Recognition of a Loop Proline and Its Surroundings by a Nanobody

A proline, with its rigid nonpolar ring and a backbone carbonyl able to accept a hydrogen bond, marked the site on the DUF2442 domain-containing protein of Magnetospirillum sp. LM-5. Every structure and outcome described here was computed, and although plausible, none was verified by experiment.

Target sequence: MCPQAVSEGDRAVAVSPAVRPATSWRIAAVRPLADYRIWVRFNDGREGVVDMADLVNSPEAGLFSSLTDTALFDRAFLLHGAVTWPNGLDLAPDALYDLLKGRTECRLSP

Starting nanobody: EVQLVESGGGVVQPGGSLRLSCVASRIILEHRIVAWYRQTPGNQRDWLATIMEDGAEIYADSVKGRFTVSRDNAKNTVYLQMNSLRPEDTALYYCRDLKHSYWGQGTLVTVSS

Computed backbone of the complex, before any changes:
Amino acid sequence: MCPQAVSEGDRAVAVSPAVRPATSWRIAAVRPLADYRIWVRFNDGREGVVDMADLVNSPEAGLFSSLTDTALFDRAFLLHGAVTWPNGLDLAPDALYDLLKGRTECRLSP
Amino acid sequence: EVQLVESGGGVVQPGGSLRLSCVASRIILEHRIVAWYRQTPGNQRDWLATIMEDGAEIYADSVKGRFTVSRDNAKNTVYLQMNSLRPEDTALYYCRDLKHSYWGQGTLVTVSS
Repeated sequence: MCPQAVSEGDRAVAVSPAVRPATSWRIAAVRPLADYRIWVRFNDGREGVVDMADLVNSPEAGLFSSLTDTALFDRAFLLHGAVTWPNGLDLAPDALYDLLKGRTECRLSP
Repeated sequence: EVQLVESGGGVVQPGGSLRLSCVASRIILEHRIVAWYRQTPGNQRDWLATIMEDGAEIYADSVKGRFTVSRDNAKNTVYLQMNSLRPEDTALYYCRDLKHSYWGQGTLVTVSS
């Protein structure tokens, strides 16, 4: 159902030509929730819950397995409109935006 | 341009200690989010510890209790104190300001008998 929206961290971000300073798919707010979920709101007011439990607990989680530590998971913050964790991992905000079109929640998988 | 410079690496015996330094030019590290990583050849960088802008310290499970991250604002420096070193801690160590995506050259730590 919900396609995977995993960023691999440390990847170079391609810079698009500037059209506006804020784009609708950038995230304006994030709140960590119980059970490896985050609530996000985008610049245009779209919002929803992203369930990461399958991703972080998978044997194929790769670098995301570090987020099973709830002390790390609960420290999610925003960096340039993307959900980011203190170890530098992030999620692609445009992918999350598309996953939450017409939905209030989605579940990420490995 | 912003550059973080790592130093303090060297050769130590198992059980030994080292303190690594992360010094910035052109930015003030007070209130920055600074993370430490290490890398062995052929592998991705492993995250070790982060000092948050409010001073909170967060550690990977593999180094909890052995490594301590700290900040000295008067010296514009972030430290990684490494105790009880093991041969598997041998690596090139990096610091990174998470708000800037630049990597330095790192400082080499070798733990060998």

Residues are numbered sequentially along each chain, without an antibody scheme. The target's proline, P86, shared a loop with N87 and G88, near helical A71, L72 and R75 and strand residues F77 and L79. The binder's T50, M52 and I58 in CDR2 and L98 in CDR3 rested against the proline, while its D54 paired with target R75. Each variant was made by mutating the incumbent, the best binder so far, and was compared with it.

With T50H, L98N and K99R, predicted affinity fell sharply. In the incumbent, T50 had hydrogen-bonded to the backbone of target P86, L98 had covered P86 and G88, and K99 had touched L79. The variant could not be placed reliably. Crowding by histidine or loss of the nonpolar leucine may have been responsible.

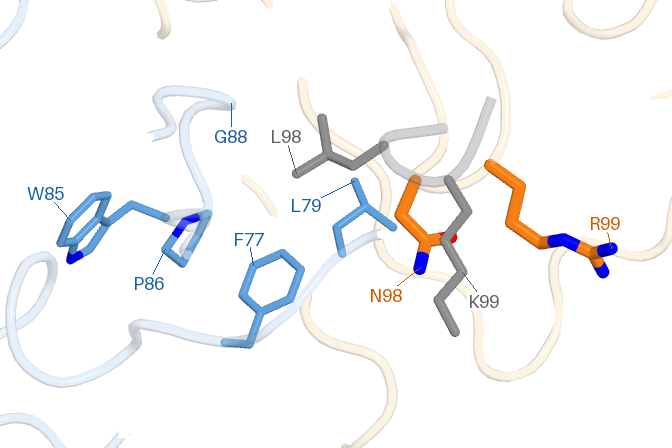
L98N and K99R on the earlier pose near target L79, P86 and G88, with old side chains gray, new ones orange and target residues blue. Each close-up shows one of several predicted models, with close polar atoms joined by dashes; the text goes by what most predictions agree on, which may be fewer bonds.

T50D with D54Y was strongly disfavored by the calculation. No dependable binding geometry emerged. Aspartate would normally be unable to donate threonine's hydrogen bond to target P86, and tyrosine lacked the charge that had paired with R75.

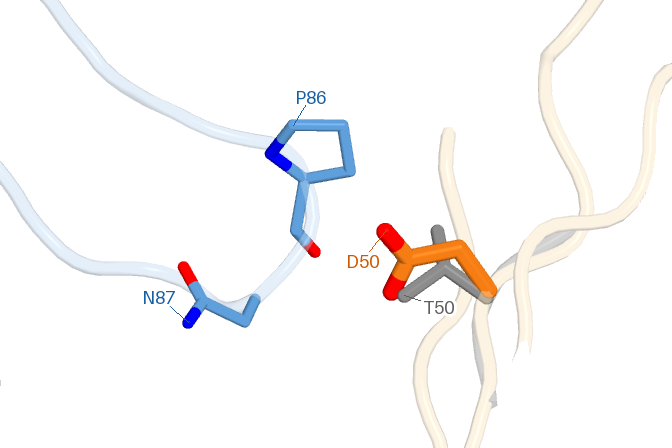
T50D on the earlier pose, beside target P86 and N87.

T50F, I58Y and R96H were predicted to diminish binding greatly. The complex became uncertain, leaving the cause open. Binder R96 had made no lasting contact, whereas a phenyl ring at position 50 removed a bonding hydroxyl and may have crowded the target's proline.

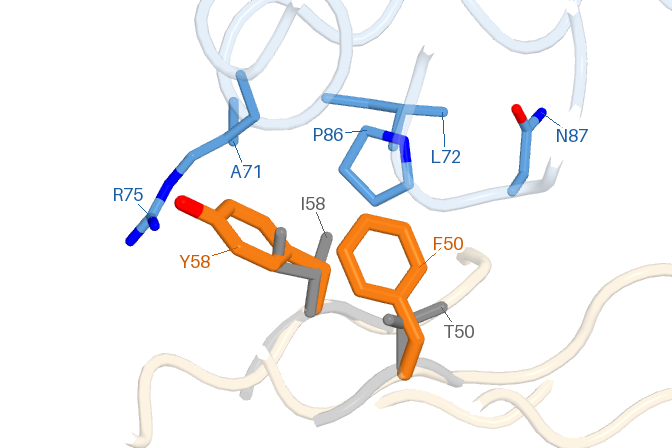
I58Y and T50F on the earlier pose, near target L72, R75 and P86.

With A56V, I58F and S101D, predicted affinity rose, and this variant became the incumbent. F58 kept isoleucine's contacts with target R75 and P86 and extended to A71 and L72, as suited a broad ring lying against a helix. In CDR3, D101 reached target L79 and hydrogen-bonded to H80, where serine had found no steady partner. V56, like alanine, only grazed R75, and binder K99 replaced I33 against target F77. The gain could not be assigned to one mutation.

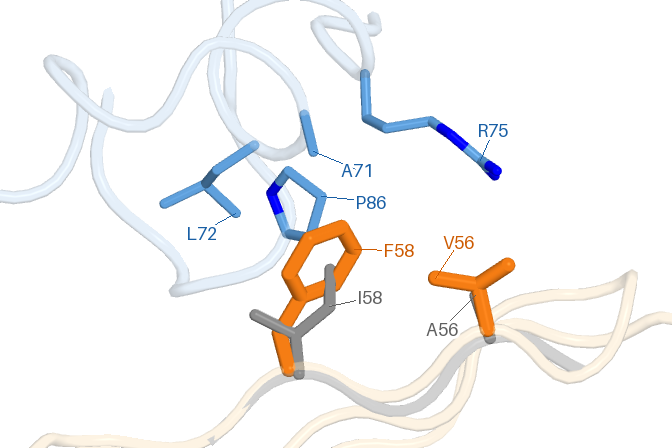
I58F and A56V near target A71, L72, R75 and P86, with the old binder laid onto the new pose.

After F58V and D101N, the modelled interface deteriorated severely. The small valine no longer reached target A71 or R75, and asparagine let go of L79 and H80. New contacts elsewhere, including a salt bridge from binder K64 to target D69, evidently did not compensate.

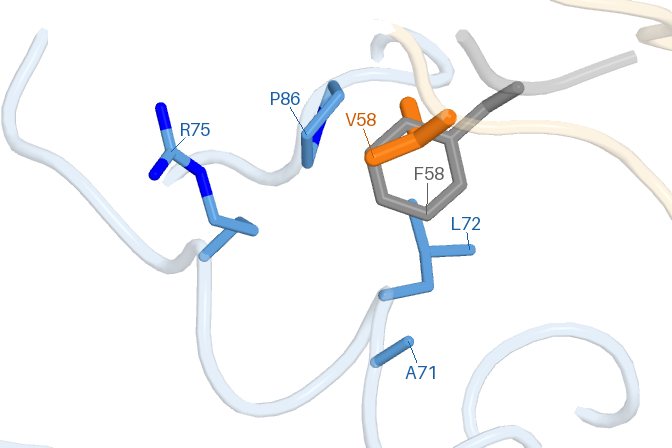
F58V beside target A71, L72, R75 and P86.

V34I left predicted affinity essentially unchanged and was not kept. Neither side chain at this CDR1 position engaged the target consistently.

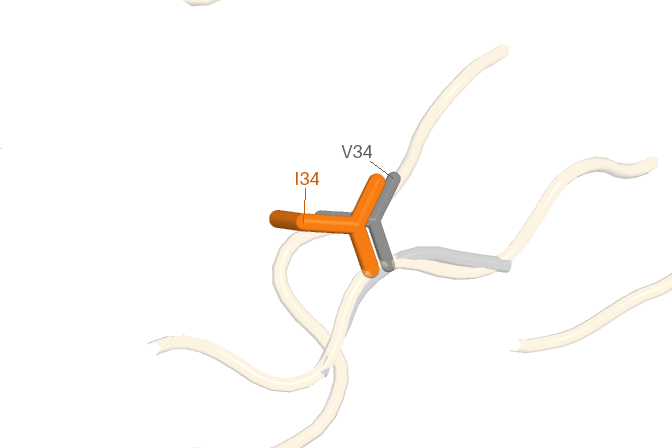
V34I, with no target residue near enough to draw.

T50S and M52L were predicted to boost binding, and both were carried forward. Serine preserved the hydrogen bond to target P86 but gave up threonine's packing, while leucine lay against R75 and P86 as methionine had. Binder F58 drew away from the proline, but I33 regained target F77 and framework Y37 recovered a hydrogen bond to the N87 backbone. The more compact pair may have let its neighbors settle better.

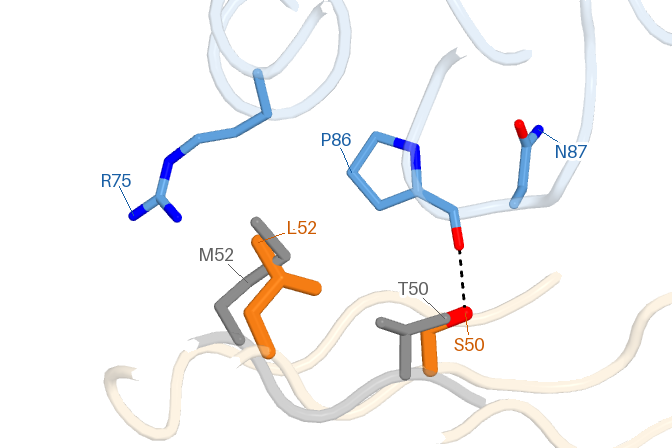
M52L and T50S beside target R75, P86 and N87.

The combination S50I, D54Y and F58I was heavily disfavored by the calculation. It removed the hydroxyl bonded to target P86, the charge facing R75 and the ring against the helix, and no reliable arrangement resulted.

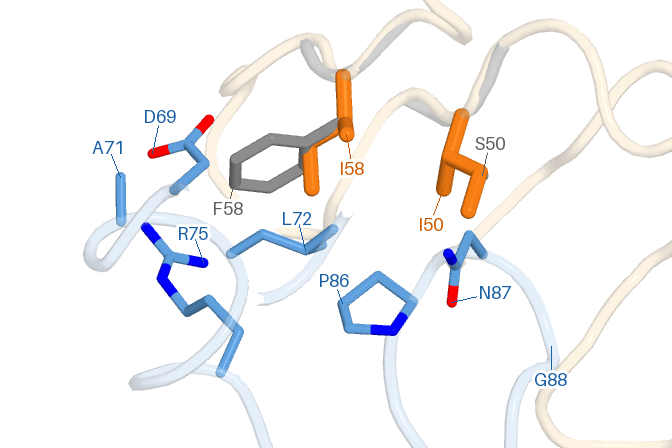
F58I and S50I on the earlier pose, near target A71, L72, R75 and P86.

With S50T, V56D and F58L, predicted affinity decreased. D56 formed a salt bridge with target R75 and threonine again pressed against P86, but L58 touched P86 instead of R75. Binder D61 also approached the like charge of target D69, although K64 paired with it. That repulsion, or the missing aromatic face, may have outweighed the added contacts.

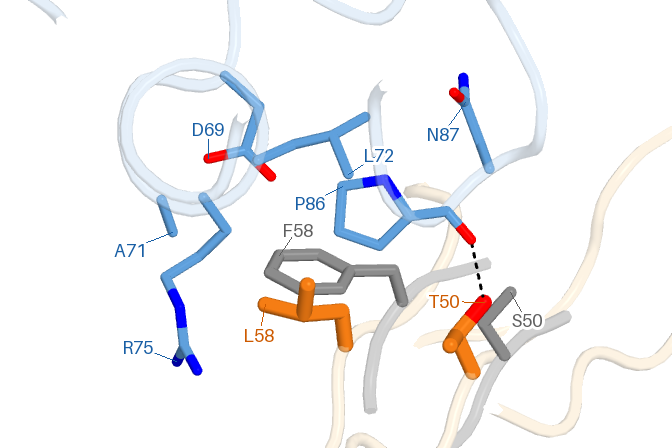
F58L and S50T near target D69, L72, R75 and P86.

L52M together with K99R was predicted to diminish binding. Methionine still met target R75 and P86, arginine still met F77, and binder F58 regained the proline, so the contacts did not explain the decline.

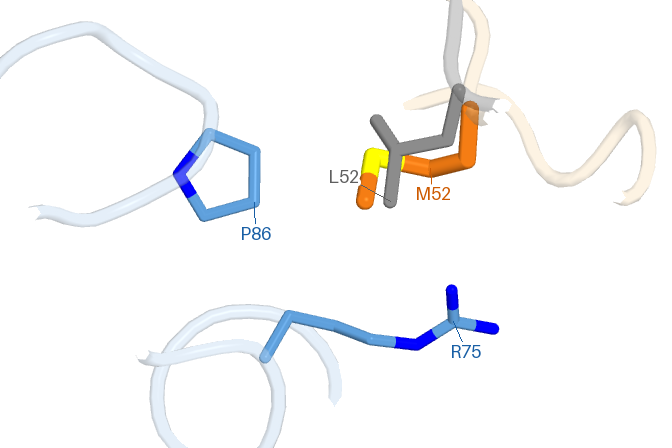
L52M beside target R75 and P86.

With I33L alone, the modelled interface improved, giving a new incumbent. Isoleucine at this CDR1 position had touched only target F77, whereas leucine reached both F77 and P86. Moving the branch point outward apparently fitted the same hydrocarbon volume more closely to the two rings.

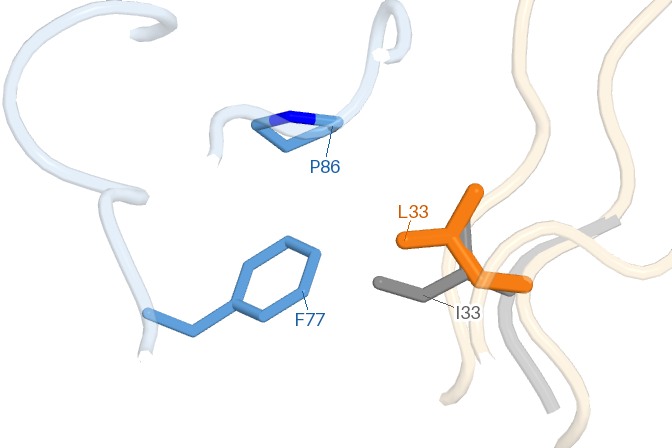
I33L beside target F77 and P86.

S50Q, L52I and D54T brought a steep fall in predicted affinity. The binder found no trustworthy placement. Threonine could not replace the salt bridge to target R75, and glutamine was probably too long for serine's place beside P86, though altered branching at position 52 may also have mattered.

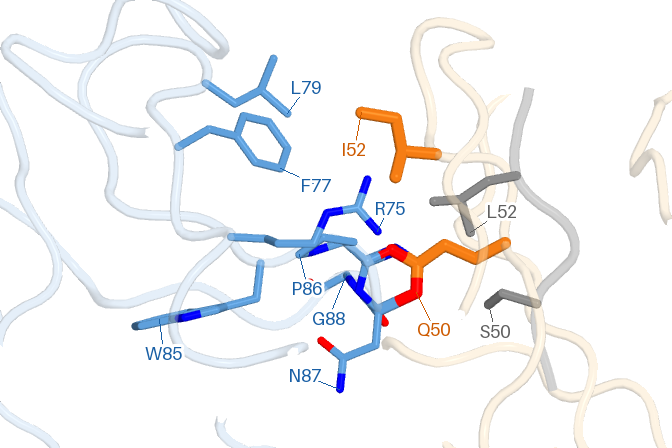
S50Q and L52I near target R75, F77, P86 and N87.

With V34I and K99Y, predicted affinity held about level, and the incumbent stayed. I34 remained out of contact, and tyrosine took over lysine's place on target F77. Binder L98 gained P86 and D101 regained L79 and H80, while Y37 lost its bond to target N87, perhaps an even exchange.

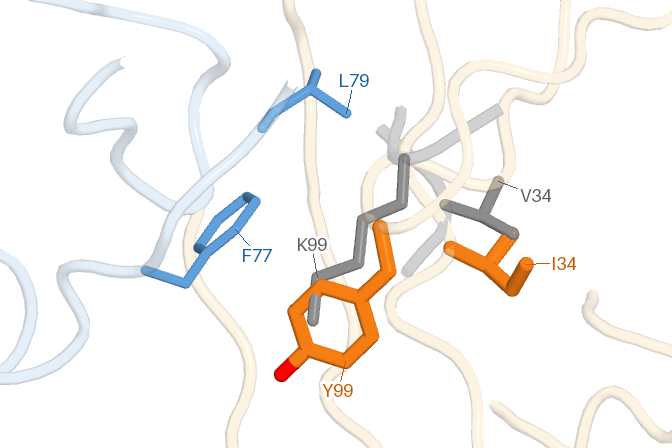
K99Y and V34I, with target F77 and L79.

I28P, R32E and K99Y were favored by the calculation, and all three entered the incumbent. Tyrosine again lay on target F77, with the same gains and loss nearby as in the preceding variant. The difference therefore pointed to the CDR1 mutations, although neither position contacted the target steadily before or after. A stiffer loop or altered long-range electrostatics was possible, but the contacts offered no answer.

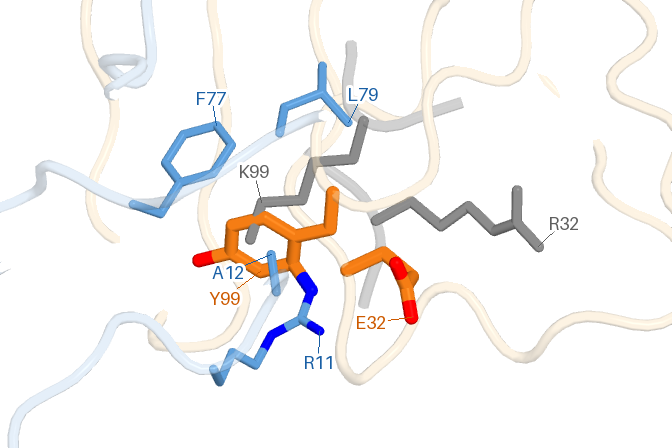
K99Y and R32E, with target R11, A12, F77 and L79.

After L98F, predicted affinity fell. The ring met the same target residues as leucine, F77, P86 and G88, and binder S50 gained packing against the proline, but D101 slipped off target L79. The extra bulk may have displaced the adjoining part of CDR3.

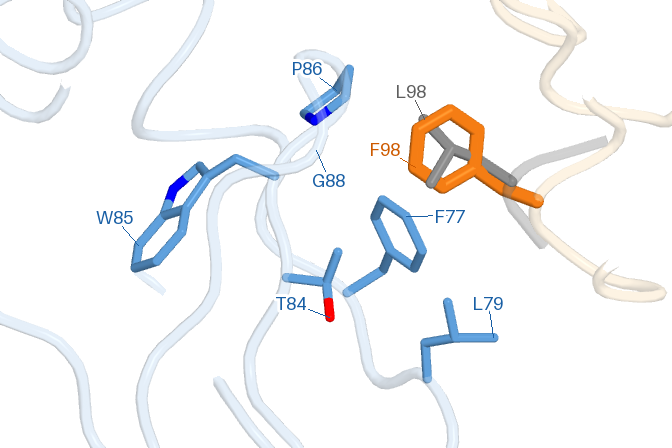
L98F near target F77, L79, P86 and G88.

With E32D, L33K and D101M, the modelled interface deteriorated greatly. Position 32 stayed out of contact, lysine kept target F77 but lost P86, and methionine kept L79 but lost H80. The binder shifted, pulling L98 and Y99 off target F77. A charge on the nonpolar patch and the missing hydrogen bond were both plausible causes.

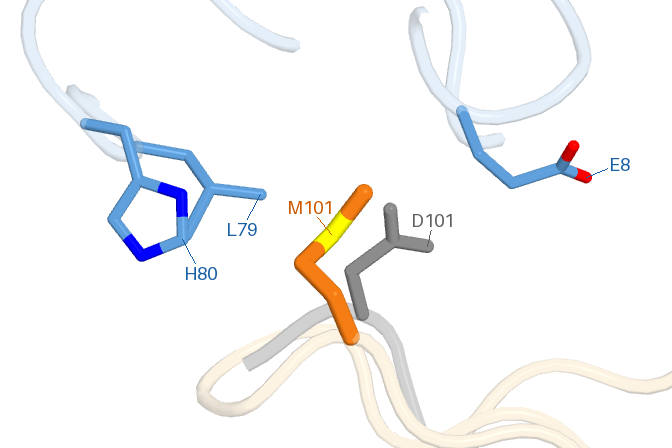
D101M near target E8, L79 and H80, with the old binder laid onto the new pose.

D54S, L98R and Y99W were predicted to diminish binding drastically. The nanobody adopted a different orientation, in which serine had no hold on target R75 and tryptophan none on F77. R98 paired with target D90 instead of covering F77, P86 and G88, suggesting that a new ion pair was a poor substitute for the lost contacts.

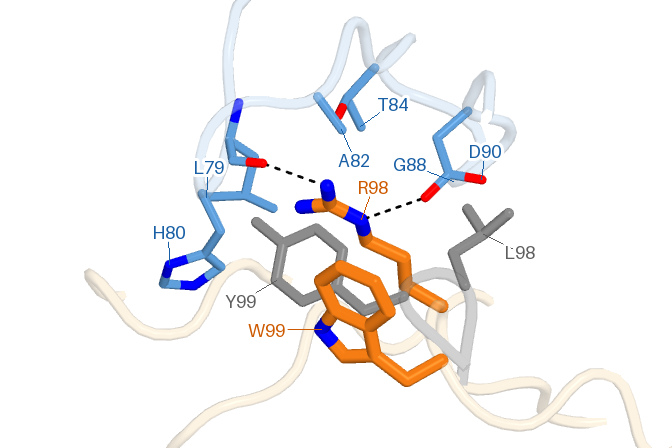
L98R and Y99W near target L79, G88 and D90, with the old binder laid onto the new pose.

The best design overall carried I28P, R32E, I33L, T50S, M52L, A56V, I58F, K99Y and S101D. Its predicted affinity was far above that of the start, and its interface was modelled with confidence.

Its sequence: EVQLVESGGGVVQPGGSLRLSCVASRIPLEHELVAWYRQTPGNQRDWLASILEDGVEFYADSVKGRFTVSRDNAKNTVYLQMNSLRPEDTALYYCRDLYHDYWGQGTLVTVSS

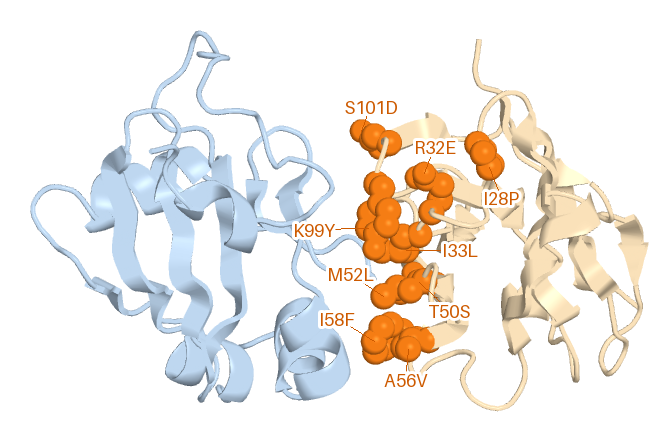
The whole final complex, with the target pale blue, the binder pale orange and side chains that differ from the start as orange spheres.

The predictions favored a close nonpolar fit around target P86 and F77, supplied by binder leucines at 33, 52 and 98, with tyrosine or lysine acceptable at 99. They also favored a small hydroxyl side chain at 50 for the proline's backbone, phenylalanine at 58 for the target's helix, and aspartates at 54 and 101 for target R75 and H80. Variants were disfavored when they carried larger or charged residues at 50, smaller aliphatic ones at 58, neutral ones at 54, replacements for D101, or positive charge at 33 or 98, although these mutations always came with others. Phenylalanine at 98 was disfavored on its own, and added salt bridges did not rescue variants that disturbed the packing.